User: A glutamate is the lone acidic residue in a helical site on my target, a fungal homeobox domain-containing protein. What suits a nanobody to this surface?

Target: MDACTFYPYAPNEVKHRRRTTSAQLKILEGVFKTDTKPNAALRNKLAVELDMTSRGVQVWFQNR

Starting nanobody: QGQLVESGGGLVQPGGSLRLSCADAGDVPSDSSTAWYRQAPGKERELVARIILGYFTDYADFVKGRFTISRDNAKSTLYLQMNSLKPEDTAMYYCARRDYLDDGTPYDYWGQGTRVTVSA

Predicted starting complex, target first:
């Protein structure tokens, strides 16, 4: 729903989001329609745009 | 390095339309992310619309279907079609492009902006 829910500071909240937001999910689902197994380069770029780790992106596509 | 040059701004009446263009002189990767931002006097710069990695368009909530972002890869030109313009759309409009290094590190390019004034 809202990417601003992380008011309390913690080191892991600064570096990595714990939950996929609705905006992130919309983008990931859109990519999935055209590429179900993105390569490492695309996963890295998605991680940047979605404020996720590259591993988090990889796991999302694996579980989808 | 690319250089982004915006054009198409001007004075328009409420309910009118404008088409902003952003010419990009550099070699632009097809998977760049591109965007339009705006900044009204005394306000923070805010996202209007973006094309993420050449895949997905995303609009700010205030757009409400009135604006359309598009890109002509052959001309390396980004567009923003603005319809049903309102006085609150008055702002300096900037285009931006984000490229990525091999490790995914982003690098952004910005234009100098084009002014849009919506006034009765």
């Amino acid at each position: 729903m809202d990417a601003c829910t992380f008011y309390p500071y913690a080191p892991n909240e600064v570096k990595h989001r714990r939950r996929t937001t609705s905006a992130q999910l919309k983008i990931l689902e859109g990519v999935f329609k055209t590429d179900t197994k993105p390569n490492a380069a695309l996963r890295n770029k998605l991680a940047v745009e979605l404020d996720m780790t590259s591993r988090g992106v990889q796991v999302w596509f694996q579980n989808r | 390095q690319g250089q982004l040059v915006e054009s198409g701004g001007g004075l328009v009446q409420p309910g009118g339309s404008l088409r902003l263009s952003c010419a990009d002189a550099g070699d632009v990767p097809s998977d760049s992310s591109t965007a339009w931002y705006r900044q009204a006097p005394g306000k923070e710069r805010e996202l209007v619309a973006r094309i993420i990695l050449g895949y997905f368009t995303d609009y700010a909530d205030f757009v409400k279907g009135r604006f359309t972002i598009s890109r002509d890869n052959a001309k390396s030109t980004l567009y923003l079609q603005m319809n049903s313009l309102k006085p609150e759309d008055t702002a300096m409009y900037y285009c931006a492009r984000r490229d990525y290094l091999d490790d995914g590190t982003p690098y952004d390019y910005w234009g100098q902006g084009t002014r849009v004034t919506v006034s009765a």

Advisor: We can compare each step with the template, the best design so far, numbering residues sequentially along each chain. Structures and binding effects alike are predictions and may be mistaken.

User: What do I52N and F56L do in the binder's CDR2?

Advisor: They give a predicted loss. Neither this variant nor the start docks convincingly, so contacts cannot explain it.

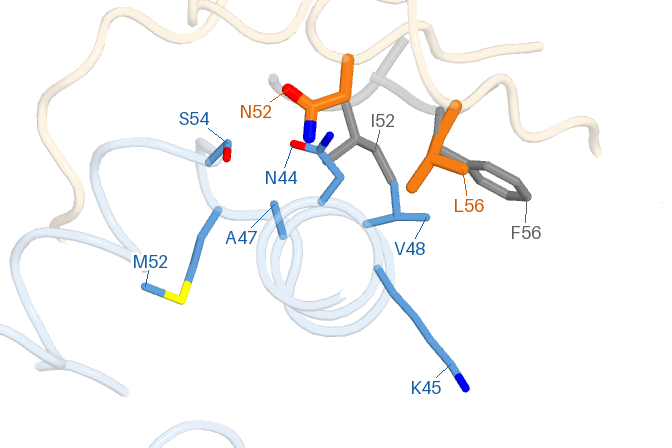
I52N and F56L near target Lys45 and Val48, with the old binder overlaid on the new pose, old side chains gray, new ones orange and target residues blue. In every panel, a dashed line is a polar contact in that particular model; the text counts only contacts that most of the models share.

User: And L53Y with F56G, in the same loop?

Advisor: That pair is predicted to be deleterious. One position gains a ring and the other loses its side chain, but there is no reliable pose to interpret.

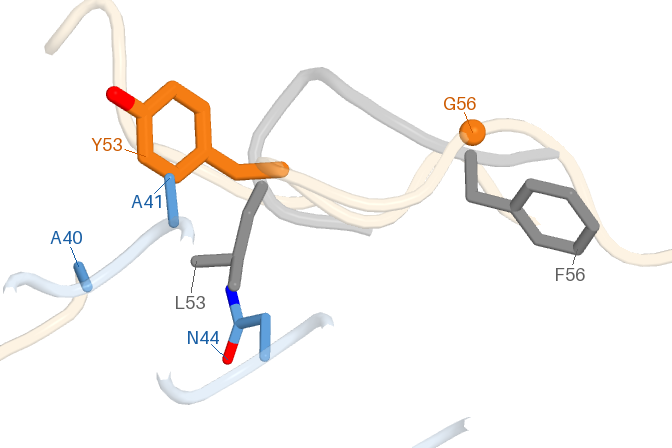
L53Y and F56G, overlaid near target Ala40, Ala41 and Asn44.

User: What about S32N, F56L and T105S, one in each CDR?

Advisor: This step is predicted to be neutral. The binder's placement stays uncertain, and the start remains the template.

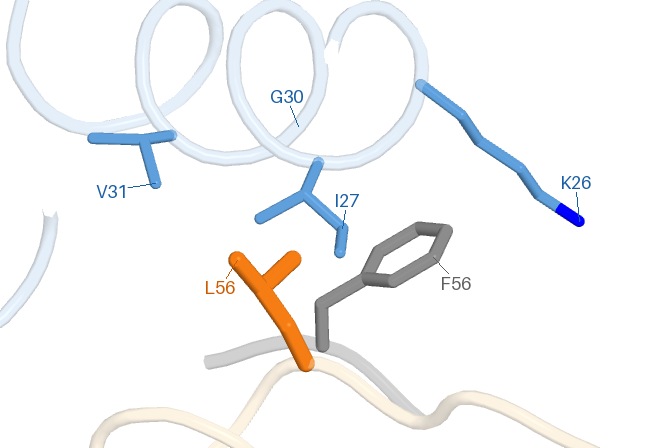
F56L beside target Lys26, Ile27, Gly30 and Val31.

User: How do I52L and Y55I fare in CDR2?

Advisor: They bring a large predicted gain and become part of the template. A credible pose appears, with binder Leu52 against target Ile27 and Glu49, and binder Ile55 against target Val31 and Thr34. Branched aliphatic side chains plausibly suit this largely nonpolar helix face, though neither change is tested alone.

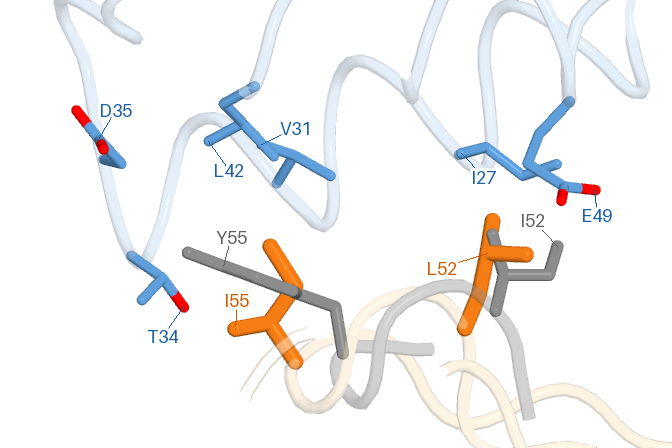
I52L and Y55I with target Ile27, Val31, Thr34 and Glu49.

User: What about S32D in CDR1 with Y100F in CDR3?

Advisor: The variant is predicted to bind much more weakly, and its placement is unclear. In the template, binder Tyr100 lies against target Lys45 and Glu49 and hydrogen-bonds to the glutamate, while binder Ser32 has no lasting contact. Either the missing hydroxyl or the added negative charge could be responsible.

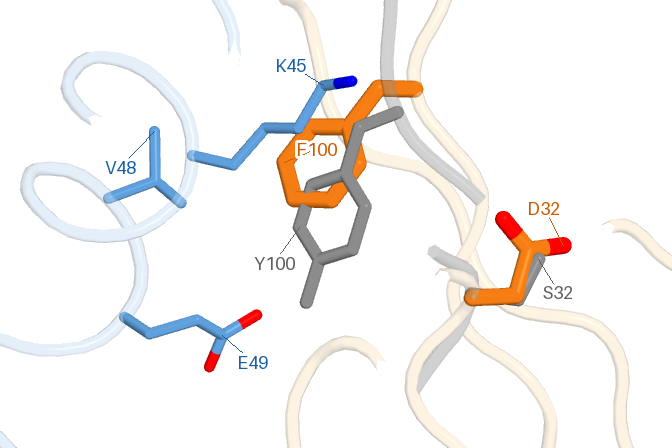
S32D and Y100F on the template's pose, with target Lys45, Val48 and Glu49.

User: Suppose CDR3 takes Y100W and D103Y.

Advisor: The result is a large predicted loss. Binder Trp100 covers target Lys45, Val48 and Glu49 but lacks the tyrosine's hydrogen bond. Binder Tyr103 makes a backbone hydrogen bond to target Asn44, which the aspartate only grazes.

The pose shifts, bringing binder Ser33 and Arg98 onto target Glu49 and Val48, respectively, while binder Asp31, Ile55 and Phe56 lose their packing against target Lys45, Val31 and Lys26. The new contacts apparently fail to repay the lost ones.

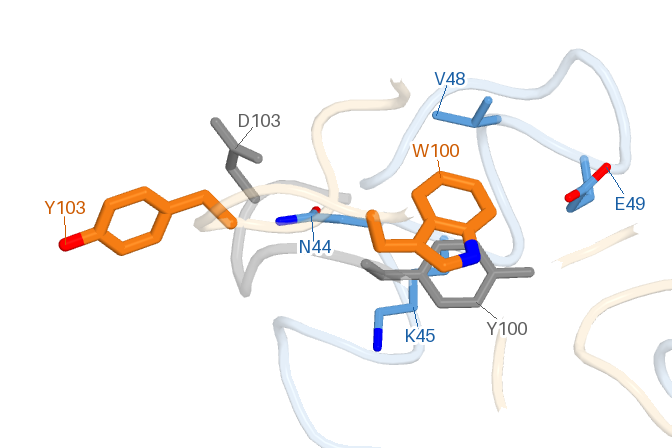
Y100W and D103Y beside target Asn44, Lys45, Val48 and Glu49.

User: What follows from L53T and D58S in CDR2, plus L101I in CDR3?

Advisor: Together they are predicted to be strongly deleterious, leaving no dependable pose. The template's Leu53 rests on target Lys45 and Leu46, its Asp58 forms a salt bridge with target Lys26, and its Leu101 just brushes target Lys45. Lost hydrophobic surface and lost charge are both plausible causes.

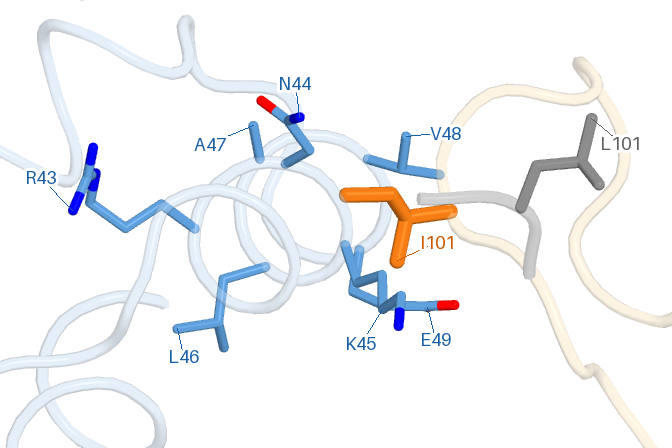
L101I on the template's pose, near target Arg43 through Glu49.

User: And R50A in CDR2 with L101V?

Advisor: This variant is predicted to bind far more weakly and has no settled placement. The template's Arg50 only skims target Ile27 and Glu49, and its Leu101 is similarly peripheral, so direct contacts do not explain so large an effect.

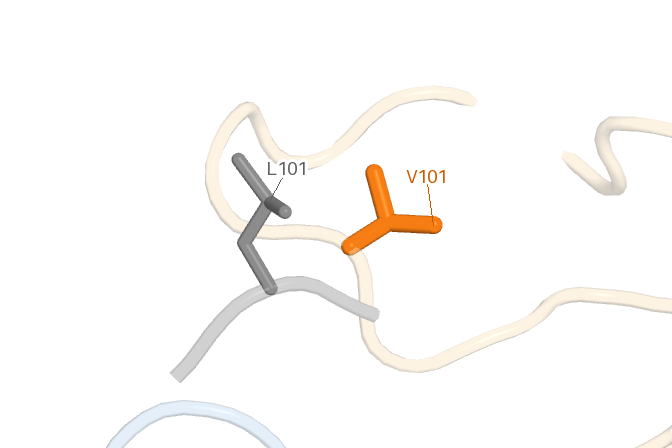
L101V, overlaid on the template's pose.

User: How about L53D with F56L?

Advisor: A large predicted loss follows, with no trustworthy pose. Aspartate puts a charge where binder Leu53 meets target Lys45 and Leu46, and leucine replaces the binder's Phe56 ring over target Lys26, Ile27 and Gly30. Despite the nearby lysine, binder position 53 may need nonpolar packing more than an opposite charge.

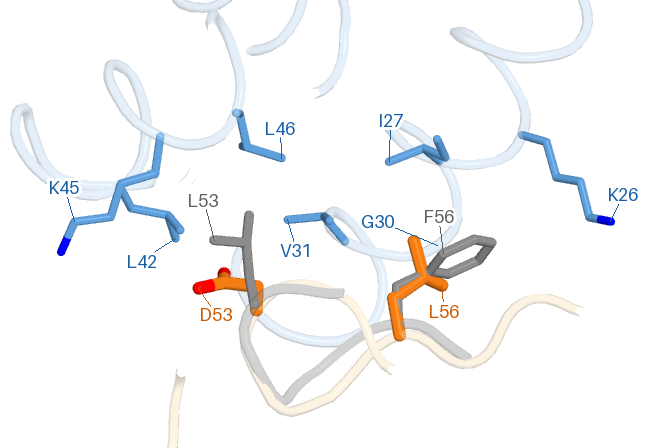
L53D and F56L on the template's pose, with target Lys26, Ile27, Lys45 and Leu46.

User: What if S33L in CDR1 accompanies R50A?

Advisor: The pair is predicted to be highly deleterious, and docking becomes uncertain. Binder Ser33 and Arg50 both lightly touch target Glu49. Both steps containing R50A fare badly, hinting that a positive charge near the glutamate matters, but each includes another change.

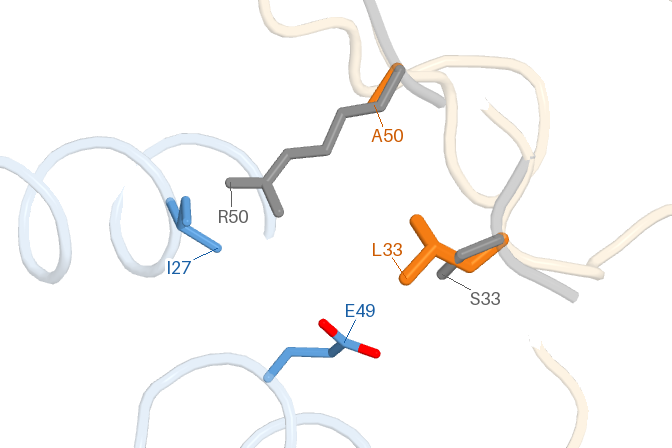
S33L and R50A on the template's pose, near target Ile27 and Glu49.

User: What do S33T, L52I and F56V do together?

Advisor: They yield a predicted gain, and all three enter the template. Binder Thr33 packs against target Glu49 and hydrogen-bonds to it, where serine barely reaches. Binder Ile52, the starting residue, keeps leucine's contacts with target Ile27 and Glu49. Binder Val56 still covers target Ile27 and Gly30, exchanging Lys26 for Val31.

Elsewhere, binder Arg50 gains a salt bridge to target Glu49, while binder Asp58 loses its bridge to target Lys26. Fuller engagement of the glutamate may account for the improvement.

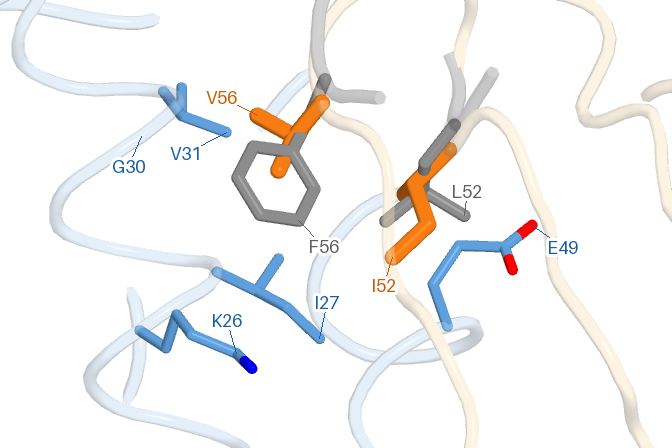
L52I and F56V with target Lys26, Ile27, Gly30, Val31 and Glu49.

User: What about R50N with R98N in CDR3?

Advisor: That step produces a large predicted loss. Both binder arginines form salt bridges with target Glu49, whereas neither asparagine holds a contact, and the binder sits differently. Short, neutral amides probably lack the reach and charge to replace them.

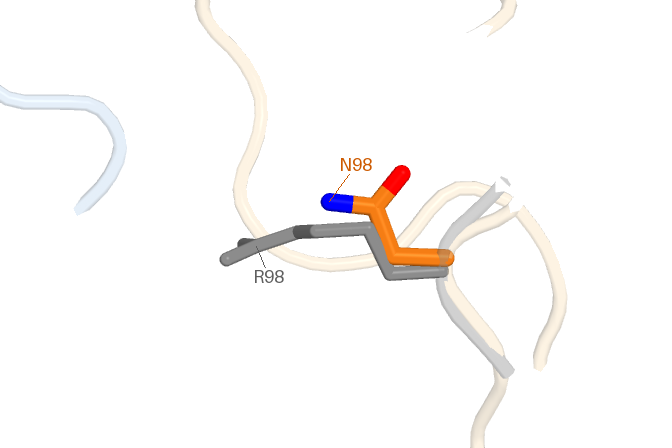
R98N, with the old binder overlaid on the new pose.

User: And T33S with Y100F?

Advisor: This design is predicted to bind more weakly. Binder Ser33 keeps the hydrogen bond to target Glu49 but loses threonine's packing. Binder Phe100 keeps the packing against target Lys45 and Val48 but loses tyrosine's hydrogen bond to Glu49. The missing methyl, the missing hydroxyl or both could matter.

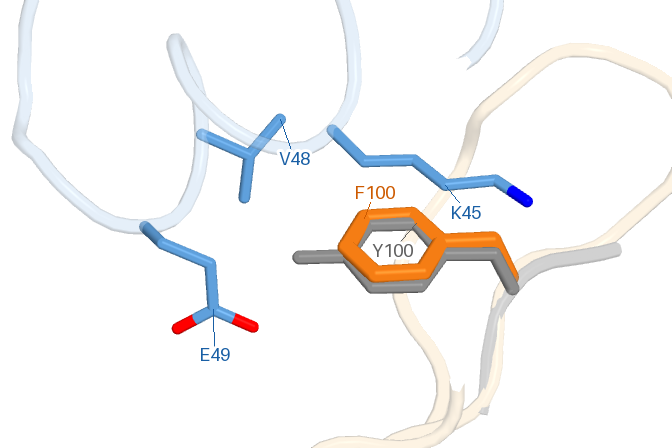
Y100F beside target Lys45, Val48 and Glu49.

User: What happens when Y100F comes with I55Y instead?

Advisor: The combination is predicted to be deleterious. Binder Tyr55 reaches target Thr34 as well as Val31, which isoleucine already touches, and the pose shifts. Binder Phe100 again packs without bonding to target Glu49. Every variant lacking binder Tyr100 falls behind, which suggests that its hydroxyl helps, although no step isolates it.

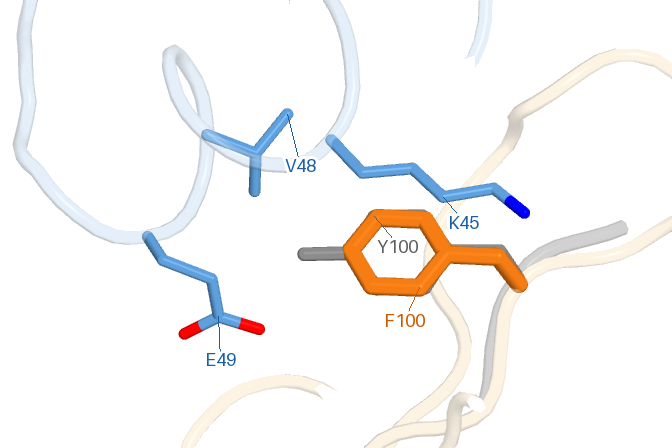
Y100F, overlaid near target Lys45, Val48 and Glu49.

User: How do R97I and Y107T fare in CDR3?

Advisor: The variant is predicted to bind more tightly and becomes the template. Neither position touches the target consistently, before or after. Binder Asp58 regains its salt bridge to target Lys26, and binder Arg50 loses its bridge to target Glu49. An effect on loop shape is possible, but the contacts leave the cause open.

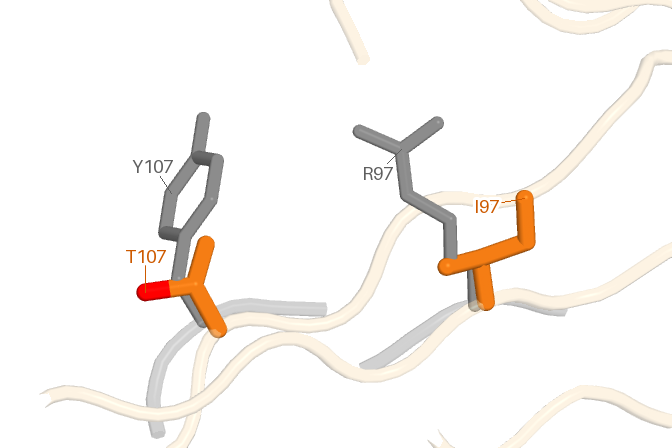
R97I and Y107T in the binder.

User: What about L53S with V56N?

Advisor: They bring a large predicted loss, with no convincing pose. The template's Leu53 lies against target Lys45 and Leu46, and its Val56 against target Ile27 and Gly30. Small polar replacements probably cover these surfaces poorly and cost more to remove from water.

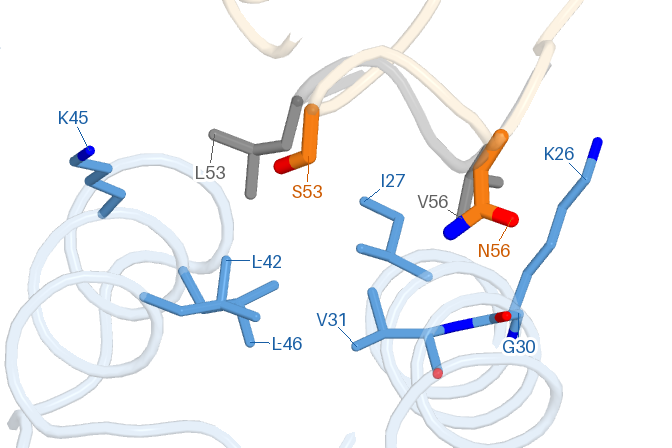
L53S and V56N on the template's pose, with target Ile27, Gly30, Lys45 and Leu46.

User: Which design comes out best overall?

Advisor: The one carrying S33T, Y55I, F56V, R97I and Y107T shows a large predicted gain over the start, with moderate confidence in its modelled interface.

Its sequence: QGQLVESGGGLVQPGGSLRLSCADAGDVPSDSTTAWYRQAPGKERELVARIILGIVTDYADFVKGRFTISRDNAKSTLYLQMNSLKPEDTAMYYCAIRDYLDDGTPTDYWGQGTRVTVSA

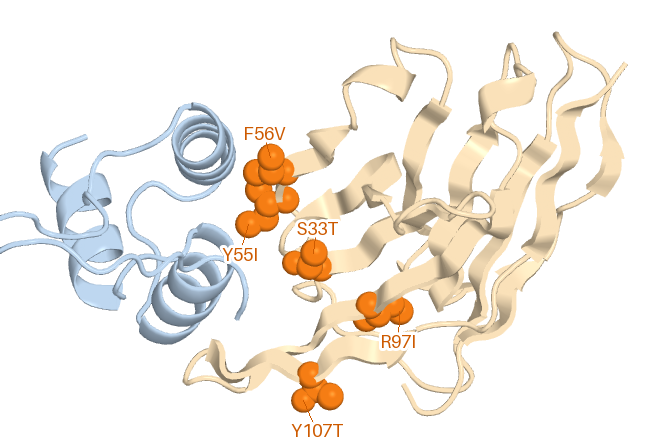
The whole final complex, with the target pale blue, the binder pale orange and side chains that differ from the start as orange spheres.

User: So what does this target want from a binder?

Advisor: The predictions favor aliphatic side chains in CDR2: isoleucine or leucine at binder position 52 against target Ile27, binder Leu53 against target Lys45 and Leu46, binder Ile55 against target Val31, and binder Val56 over target Ile27 and Gly30.

They also favor charged and hydrogen-bonding partners around that patch. Target Glu49 takes a salt bridge from binder Arg98 and a hydrogen bond from binder Tyr100. Binder Asp31 and Asp58 pair with target Lys45 and Lys26, respectively, while binder Asp102 rests on target Ala41 and makes a backbone hydrogen bond to target Asn44.

On the binder, the predictions argue against making the hydrophobic CDR2 positions polar, removing the charge at Arg50 or Arg98, or replacing Tyr100 with a ring that lacks its hydroxyl. Because the changes come in groups, each single-position preference remains an inference.